The target is a response regulator receiver protein from the Parcubacteria group.

Target sequence: MRIVIVEDEIALVKVLGEKFKREGFDVSVATNGEDAVRVIRSQEPDLVLLDLILPKKDGFAVLSELAGKKATIPVVVLSNLGQAEDERKAKELGAVDYLVKTQHPINEVVEKVRGHLMSRSK

Starting nanobody, numbered sequentially along the chain: EVQLVESGGGLVQPGGSLTLSCAASGFFFEDYVMAWYRQAPGKKRELVAAIYSDGSEYYMDSVKGRFTISRDNAKNSVYLQMNSLRAEDTAVYYCARMEDRGLGEGSWGQGTLVTVSS

Folding the sequences together gives this model.
């Protein structure tokens, strides 16, 4: 299973990415919104884990661009933005889940990602 | 609410050892990835080591083999054993939850100062 993590916080990317690798995932990383779109297209991941606050192109714009391509790749948002309006907007743009970073231990994030991948495969 | 209290710092000679402790409260400790960061004068805070909920460990290259992170879930505590200390290890050391990274406004404690000097 291949995932793309879109996150600009380097220490978090290292720790989160290492956890996913230990759980058997192939991990690619993008640290801004412009690179995110390019990496997602080139890697064709099974899931995208997406932060909404990013340099160059924000995560809502990334979501909107993916939705416009009729992409079937599930996007799970992992963000510091905890307001209901941000979650509503992300889900309107096609996010399959919305996780507030401080409310979800990293192990729980991994299990939620696994659950979304299992629900899409038989 | 969430509280992380660092202790165990001090003055030590090069080649010496120290054990840092972090007492945690206000959350279900065993589910979280715990980390030590450090900040030397004039430098940015940097990740030193992390310990995952399953007990596996992560280290920055410059401390690998010299520092050991550990956790005691019964005591809600995380530790950093520092051996073979060098002058460049001089810094204020901070305990953190990795999940709080992102806003830059995560609660940093006072830290505990480690000074390596002859």
């Amino acid at each position: 299973m291949r995932i793309v993590i879109v996150e600009d916080e380097i220490a978090l990317v290292k720790v989160l990415g290492e956890k996913f690798k230990r759980e058997g995932f192939d991990v690619s990383v993008a640290t801004n919104g412009e690179d995110a779109v390019r990496v997602i297209r080139s890697q064709e991941p099974d899931l995208v884990l997406l932060d909404l606050i990013l340099p160059k192109k924000d995560g809502f714009a990334v979501l909107s661009e993916l939705a416009g391509k009729k992409a079937t790749i599930p996007v799970v948002v992992l963000s510091n933005l905890g307001q209901a309006e941000d979650e509503r907007k992300a889900k309107e743009l096609g996010a399959v889940d919305y996780l507030v970073k401080t409310q979800h231990p990293i192990n729980e994030v991994v299990e939620k990602v696994r659950g979304h991948l299992m629900s899409r495969s038989k | 609410e969430v509280q992380l209290v660092e202790s165990g710092g001090g003055l030590v000679q090069p080649g010496g050892s120290l054990t840092l402790s972090c007492a945690a409260s206000g959350f279900f400790f065993e589910d979280y990835v715990m980390a030590w960061y450090r900040q030397a004068p004039g430098k940015k805070r940097e990740l030193v080591a992390a310990i995952y909920s399953d007990g596996s460990e992560y280290y920055m290259d410059s401390v690998k083999g010299r520092f050991t992170i550990s956790r005691d879930n019964a005591k809600n505590s995380v530790y950093l054993q520092m051996n073979s200390l060098r002058a460049e290890d001089t810094a204020v050391y901070y305990c953190a939850r990795m999940e709080d990274r992102g806003l830059g406004e995560g609660s940093w404690g006072q830290g505990t100062l480690v000074t390596v000097s002859s």

Every structure and every effect on binding here is computed rather than measured.

## Round 1: S53->Y/E99->A

The binder's S53, in CDR2, grazes target N107, while E99, in CDR3, rests against target P105 and I106 and hydrogen-bonds to the I106 backbone. What happens when the first grows and the second shrinks?

Predicted binding is much weaker, and no reliable pose emerges. Alanine cannot make glutamate's side-chain hydrogen bond, a plausible cause, although the bulky tyrosine may contribute. The starting design remains the template.

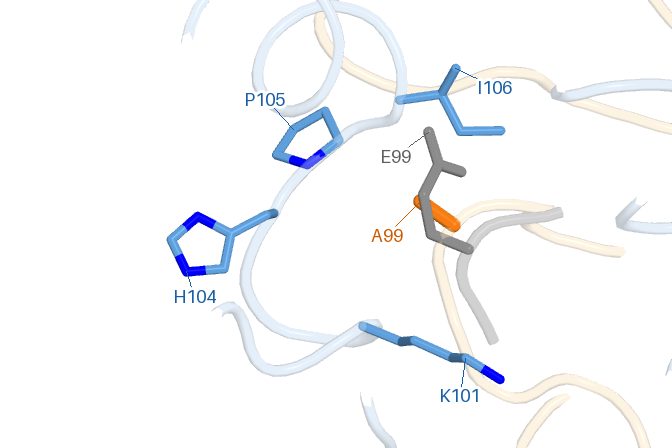
E99->A, overlaid on the template's pose near target K101, H104, P105 and I106, with the old side chain gray, the new one orange and target residues blue. Only one of the repeated predictions is pictured each time, with dashes for its possible hydrogen bonds; the discussion ignores those that don't recur across predictions.

## Round 2: M98->L/L103->N

In the binder's CDR3, M98 lies against target helix residues A11, L12 and V15, and L103 meets target loop residue N80. How do leucine and asparagine fare in their places?

Predicted binding is stronger, and this variant becomes the template. L98 covers the same hydrophobic patch, N103 keeps contact with target N80 and adds a backbone hydrogen bond to it, and binder G102 gains one to target K101. A polar residue may suit this polar loop, but neither substitution is tested alone.

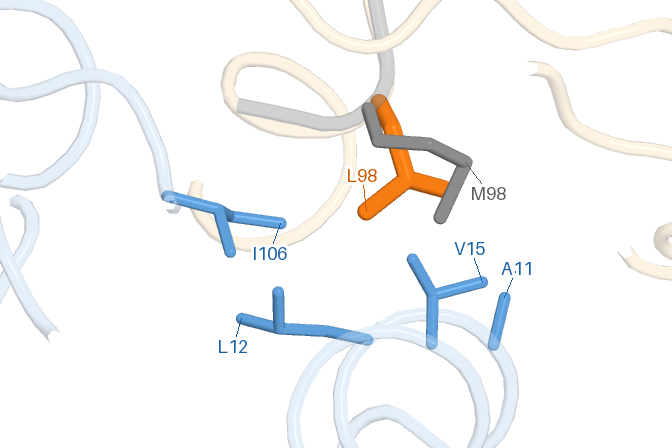
M98->L beside target A11, L12, V15 and I106.

## Round 3: E57->A/E99->D

Binder E57, in CDR2, makes a backbone hydrogen bond to target R22, and E99 holds target P105 and I106. What does shortening both glutamates do?

The result is much weaker predicted binding, so the template stands. The variant cannot be placed with confidence. Aspartate keeps the charge at 99, suggesting that reach matters there, though E57->A may share the blame.

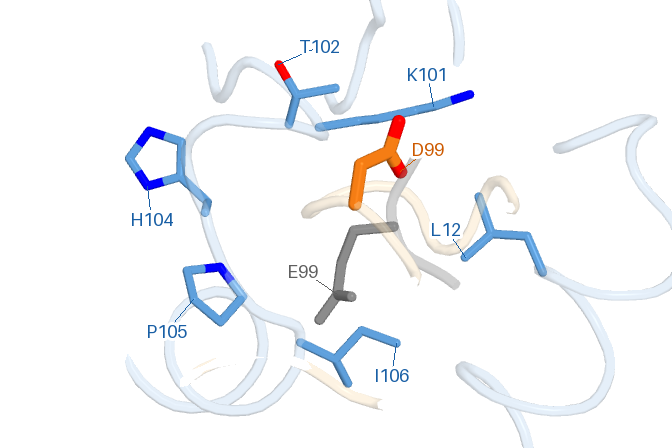
E99->D, overlaid on the template's pose, with target residues including K101, P105 and I106.

## Round 4: Y52->L/R97->K

Binder Y52, in CDR2, lies against target V15 and K19 and hydrogen-bonds to the V15 backbone. R97, in CDR3, only brushes target T102. How does the pair leucine and lysine compare?

Predicted binding is far weaker than the template's, with no dependable pose. Lysine preserves the charge at a marginal contact, so losing the tyrosine's ring and hydroxyl seems the likelier cause.

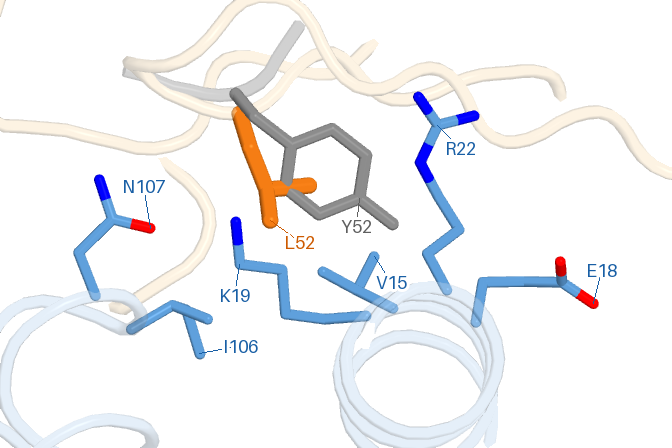
Y52->L among target residues including V15, E18, K19 and R22.

## Round 5: E57->D/E99->V

Binder E57 bonds through its backbone to target R22, and E99 engages target P105 and I106. What follows from a shorter acid at 57 and a branched hydrophobe at 99?

Predicted binding weakens, and the template is kept. D57 retains the backbone bond, but V99 touches target K101 instead of P105 and I106, and binder G102 loses its bond to K101. The contacts point to position 99 as the probable cost.

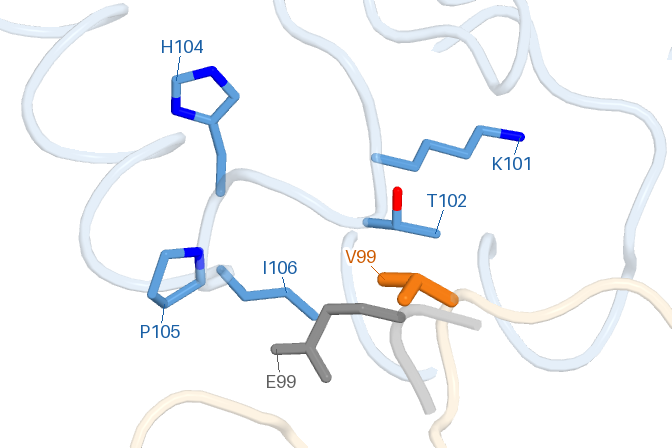
E99->V near target K101, T102, H104, P105 and I106.

## Round 6: F28->T/L98->M

Binder F28, in CDR1, has no lasting target contact, while L98 covers target A11, L12 and V15. What comes of introducing threonine and restoring methionine?

The pair gives stronger predicted binding and enters the template. T28 also makes no steady contact, M98 covers the same patch, and binder G102 loses its bond to target K101. These contacts do not explain the gain. Since swaps in both directions at 98 accompany improvements, either side chain appears acceptable.

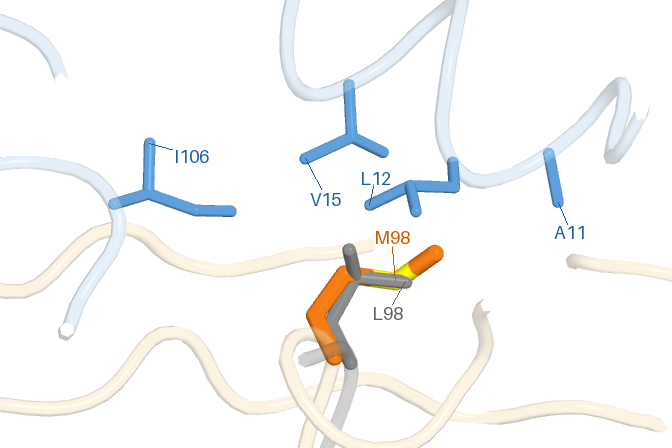
L98->M beside target A11, L12, V15 and I106.

## Round 7: D100->Y/G104->A

In the binder's CDR3, D100 skims target T102 and G104 skims target N80. What does extra bulk at both positions bring?

Predicted binding becomes much weaker, and neither substitution is kept. Y100 settles against target T102, while A104 has no consistent contact. The contacts leave the loss unexplained; perhaps the loop's shape depends on the aspartate or on glycine's flexibility.

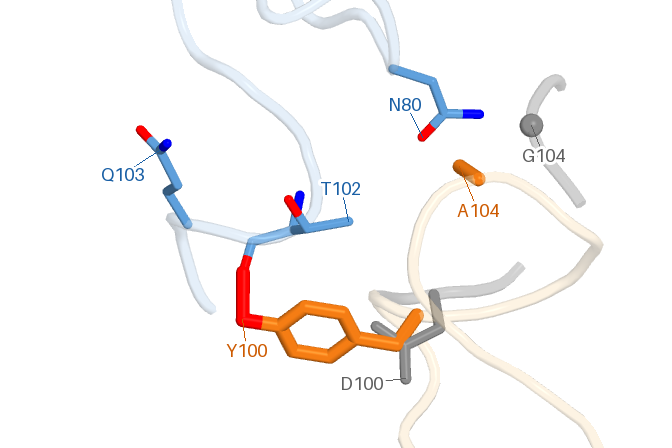
D100->Y/G104->A with target N80, T102 and Q103.

## Round 8: Y32->M/E57->W

Binder Y32, in CDR1, leans on target P105, and E57 has its backbone bond to target R22. How does removing one aromatic side chain and adding another play out?

This variant has weaker predicted binding and is set aside. W57 keeps the bond, but M32 hardly reaches P105. Binder A50 loses contact with target V15, and binder Y58 with target V15 and E18. Aromatic rings stack well on proline, so losing Y32 may matter, while tryptophan may disturb CDR2.

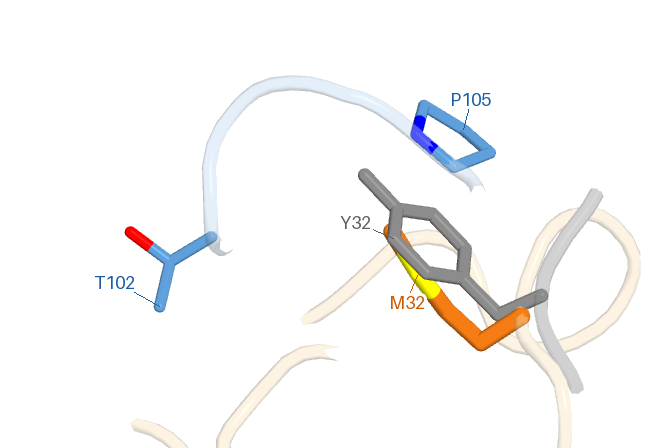
Y32->M near target T102 and P105.

## Round 9: D31->I/R101->Q

Binder D31, in CDR1, sits against target P105, and R101, in CDR3, lightly touches target E9 and L12. What is the effect of removing both charges?

Predicted binding strengthens, and both substitutions join the template. I31 still meets P105, and Q101 grazes target E9, L12 and K101. The contacts change little. Isoleucine may be a better partner than aspartate for the nonpolar proline ring, but its effect cannot be separated from glutamine's.

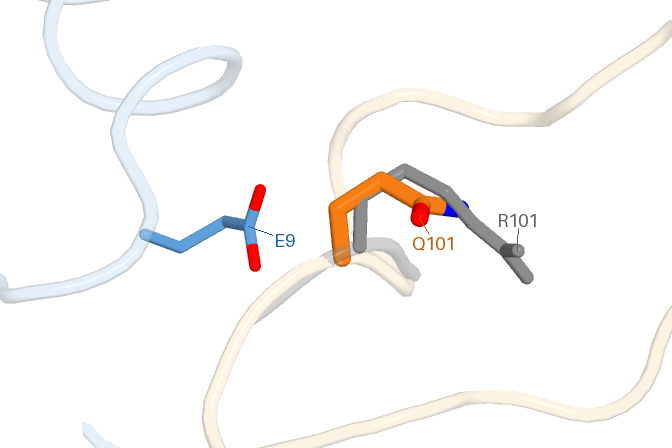
R101->Q near target E9.

## Round 10: Y52->F/Q101->S

Binder Y52 contacts target V15 and K19 and bonds to the V15 backbone, while Q101 grazes target E9, L12 and K101. What happens with no hydroxyl at 52 and a smaller residue at 101?

Much weaker predicted binding leaves the template unchanged. F52 keeps the packing but lacks the hydrogen bond, and S101 brushes only E9 and L12. Binder A50 and Y58 lose target V15 and K14, respectively. The hydroxyl probably helps seat CDR2 on the helix, though serine may also play a part.

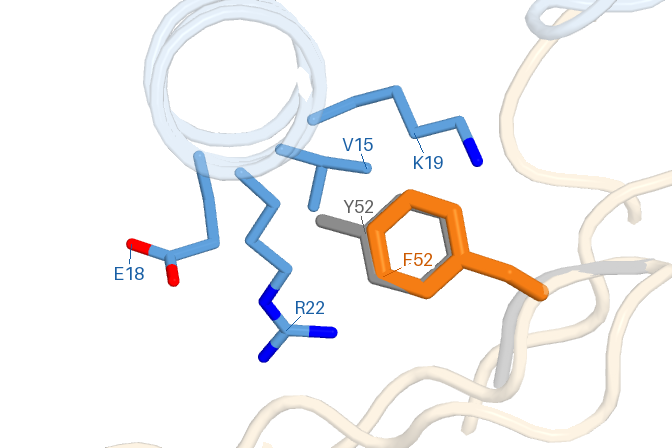
Y52->F with target V15, E18, K19 and R22.

## Round 11: S56->L/D100->I

In this template, binder S56, in CDR2, just reaches target R22, and D100 just reaches target T102. How do hydrophobic side chains do here?

They make predicted binding far weaker and are dropped. L56 lies against R22, but binder E57 loses its bond to that arginine, and binder A50 and Y58 lose target V15. I100 still only skims T102. Leucine may displace CDR2, or, as round 7 also suggests, CDR3 may need its aspartate.

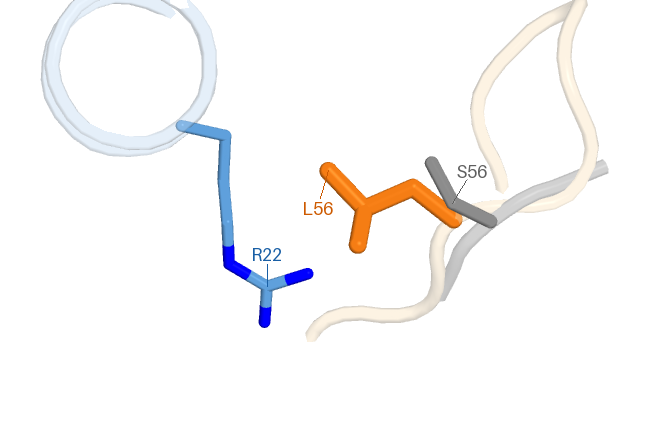
S56->L beside target R22.

## Round 12: E99->F/Q101->Y

Binder E99 contacts target P105 and I106 and bonds to the I106 backbone, while Q101 brushes target E9, L12 and K101. What do two aromatic rings change?

Predicted binding is weaker, so the template stays. F99 reaches target L12, L78, K101, I106 and V109, and Y101 meets E9. Binder S53 and S56 gain hydrogen bonds to target N107 and R22, respectively, while binder Y58 loses target V15. Broader packing apparently fails to replace glutamate's hydrogen bond and proline contact.

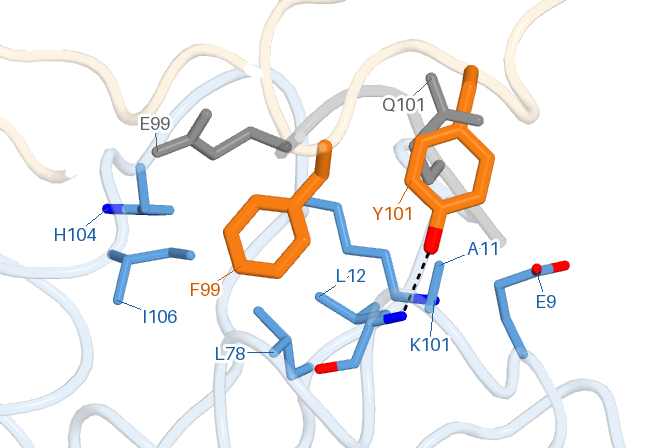
E99->F/Q101->Y among target residues including E9, L12, L78, K101 and I106.

## Round 13: E99->W/Q101->L

Again, binder E99 starts against target P105 and I106, with Q101 near target E9, L12 and K101. What about tryptophan and leucine?

Compared with the template, predicted binding is much weaker. W99 contacts target L12, L78, K101 and I106 and hydrogen-bonds to the backbones of K101 and H104. L101 grazes target E9, and binder S56 bonds to target R22. The missing I106 bond may matter more than these gains, though leucine could also be unwelcome beside an acid.

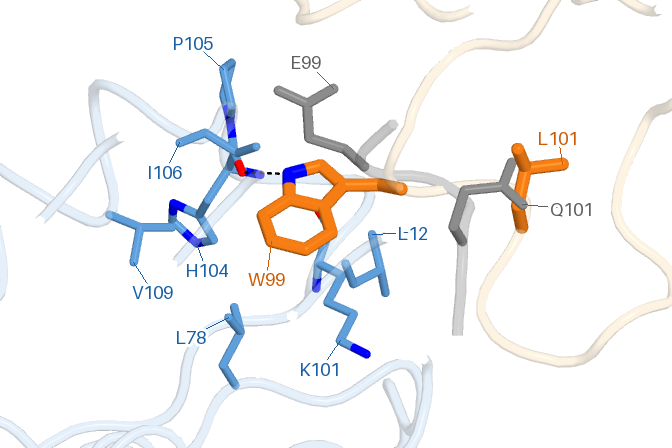
E99->W/Q101->L among target residues including L12, L78, K101, H104 and I106.

## Round 14: Y32->T/R97->Y

Binder Y32 rests on target P105, and R97 brushes target T102. What results when tyrosine leaves one position and appears at the other?

Predicted binding turns far weaker, and the template is retained. T32 has no stable contact, and Y97 only grazes T102. Binder S56 and N103 gain hydrogen bonds to target R22 and N80, respectively, but binder A50 and Y58 lose target V15, and binder M60 loses target K14. Either substitution may shift the nanobody away from the helix.

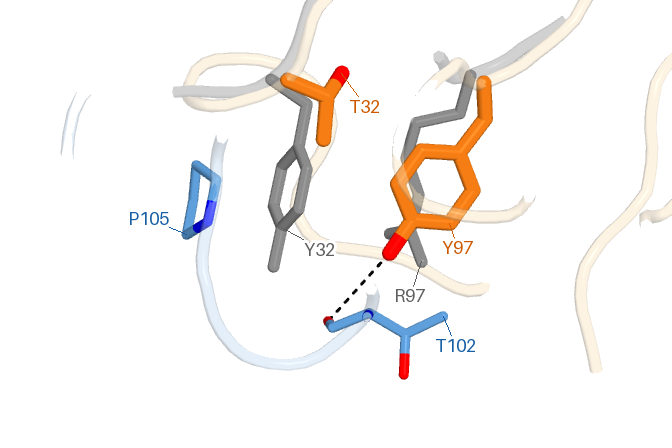
Y32->T/R97->Y near target T102 and P105.

## Round 15: V33->R/Y52->L

Binder V33, in CDR1, touches target I106, while Y52 engages target V15 and K19. How does the interface respond to arginine and leucine?

Predicted binding is much weaker, no trustworthy pose appears, and the template holds. Leucine again removes the hydroxyl at 52, and a long, charged arginine probably fits poorly against isoleucine.

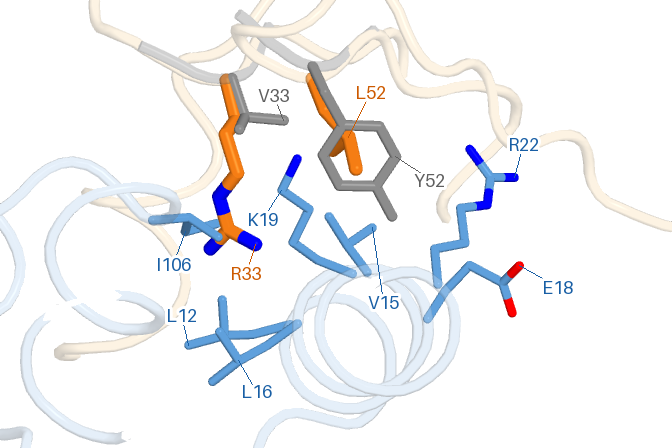
V33->R/Y52->L, overlaid on the template's pose, with target residues including V15, K19 and I106.

## Round 16: Y32->L/D54->Q

Binder Y32 lies on target P105, and D54, in CDR2, forms a salt bridge with target K19. What do leucine and glutamine do in these positions?

Together they give far weaker predicted binding and are not carried forward. The pose is uncertain. Neutral glutamine cannot form the salt bridge, and leucine offers the proline no ring, so either could be responsible.

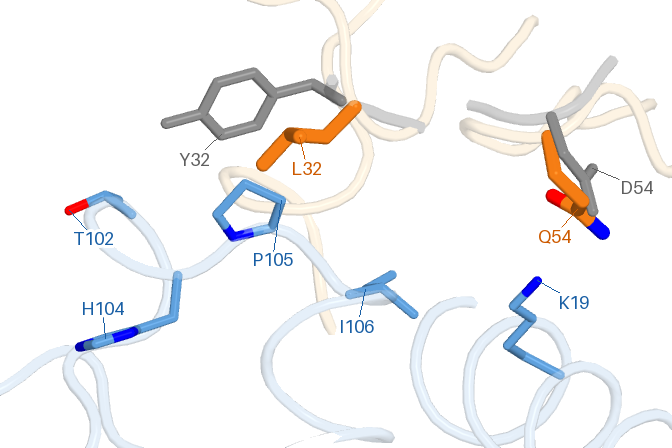
Y32->L/D54->Q, overlaid on the template's pose, with target residues including K19, P105 and I106.

## What this target wants

The best design is the template from round 9. It differs from the start by F28->T/D31->I/R101->Q/L103->N, and has much stronger predicted binding and a confidently modelled interface.

Final sequence: EVQLVESGGGLVQPGGSLTLSCAASGFTFEIYVMAWYRQAPGKKRELVAAIYSDGSEYYMDSVKGRFTISRDNAKNSVYLQMNSLRAEDTAVYYCARMEDQGNGEGSWGQGTLVTVSS

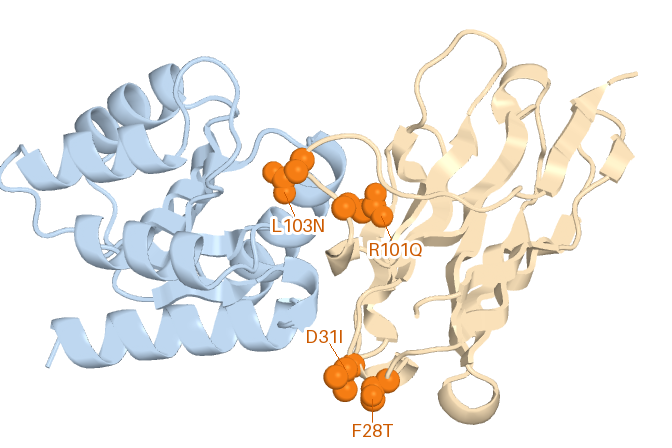
The final complex, with the target pale blue, the binder pale orange and side chains that differ from the start as orange spheres.

The predictions favor hydrophobic cover for the target's A11, L12 and V15, supplied by methionine or leucine at binder position 98, with A50 and framework residues Y37 and L47. Binder Y58 and M60 extend that cover to target K14. Along the same helix, they favor tyrosine at binder 52 for its bond to target V15, an acid at 54 facing target K19, and a backbone at 57 that reaches target R22.

Around target P105 and I106, the preferred binder has isoleucine at 31, tyrosine at 32, a small hydrophobe at 33 and glutamate at 99. Asparagine at binder 103 rests against target I53 and N80.

Because substitutions come in pairs, these individual preferences are inferences. Still, every variant replacing binder Y32, Y52, E57, R97, E99 or D100 has weaker predicted binding. Above all, the predictions argue against giving up the hydrogen bonds from Y52 and E99 to the target backbone, even in exchange for more packing.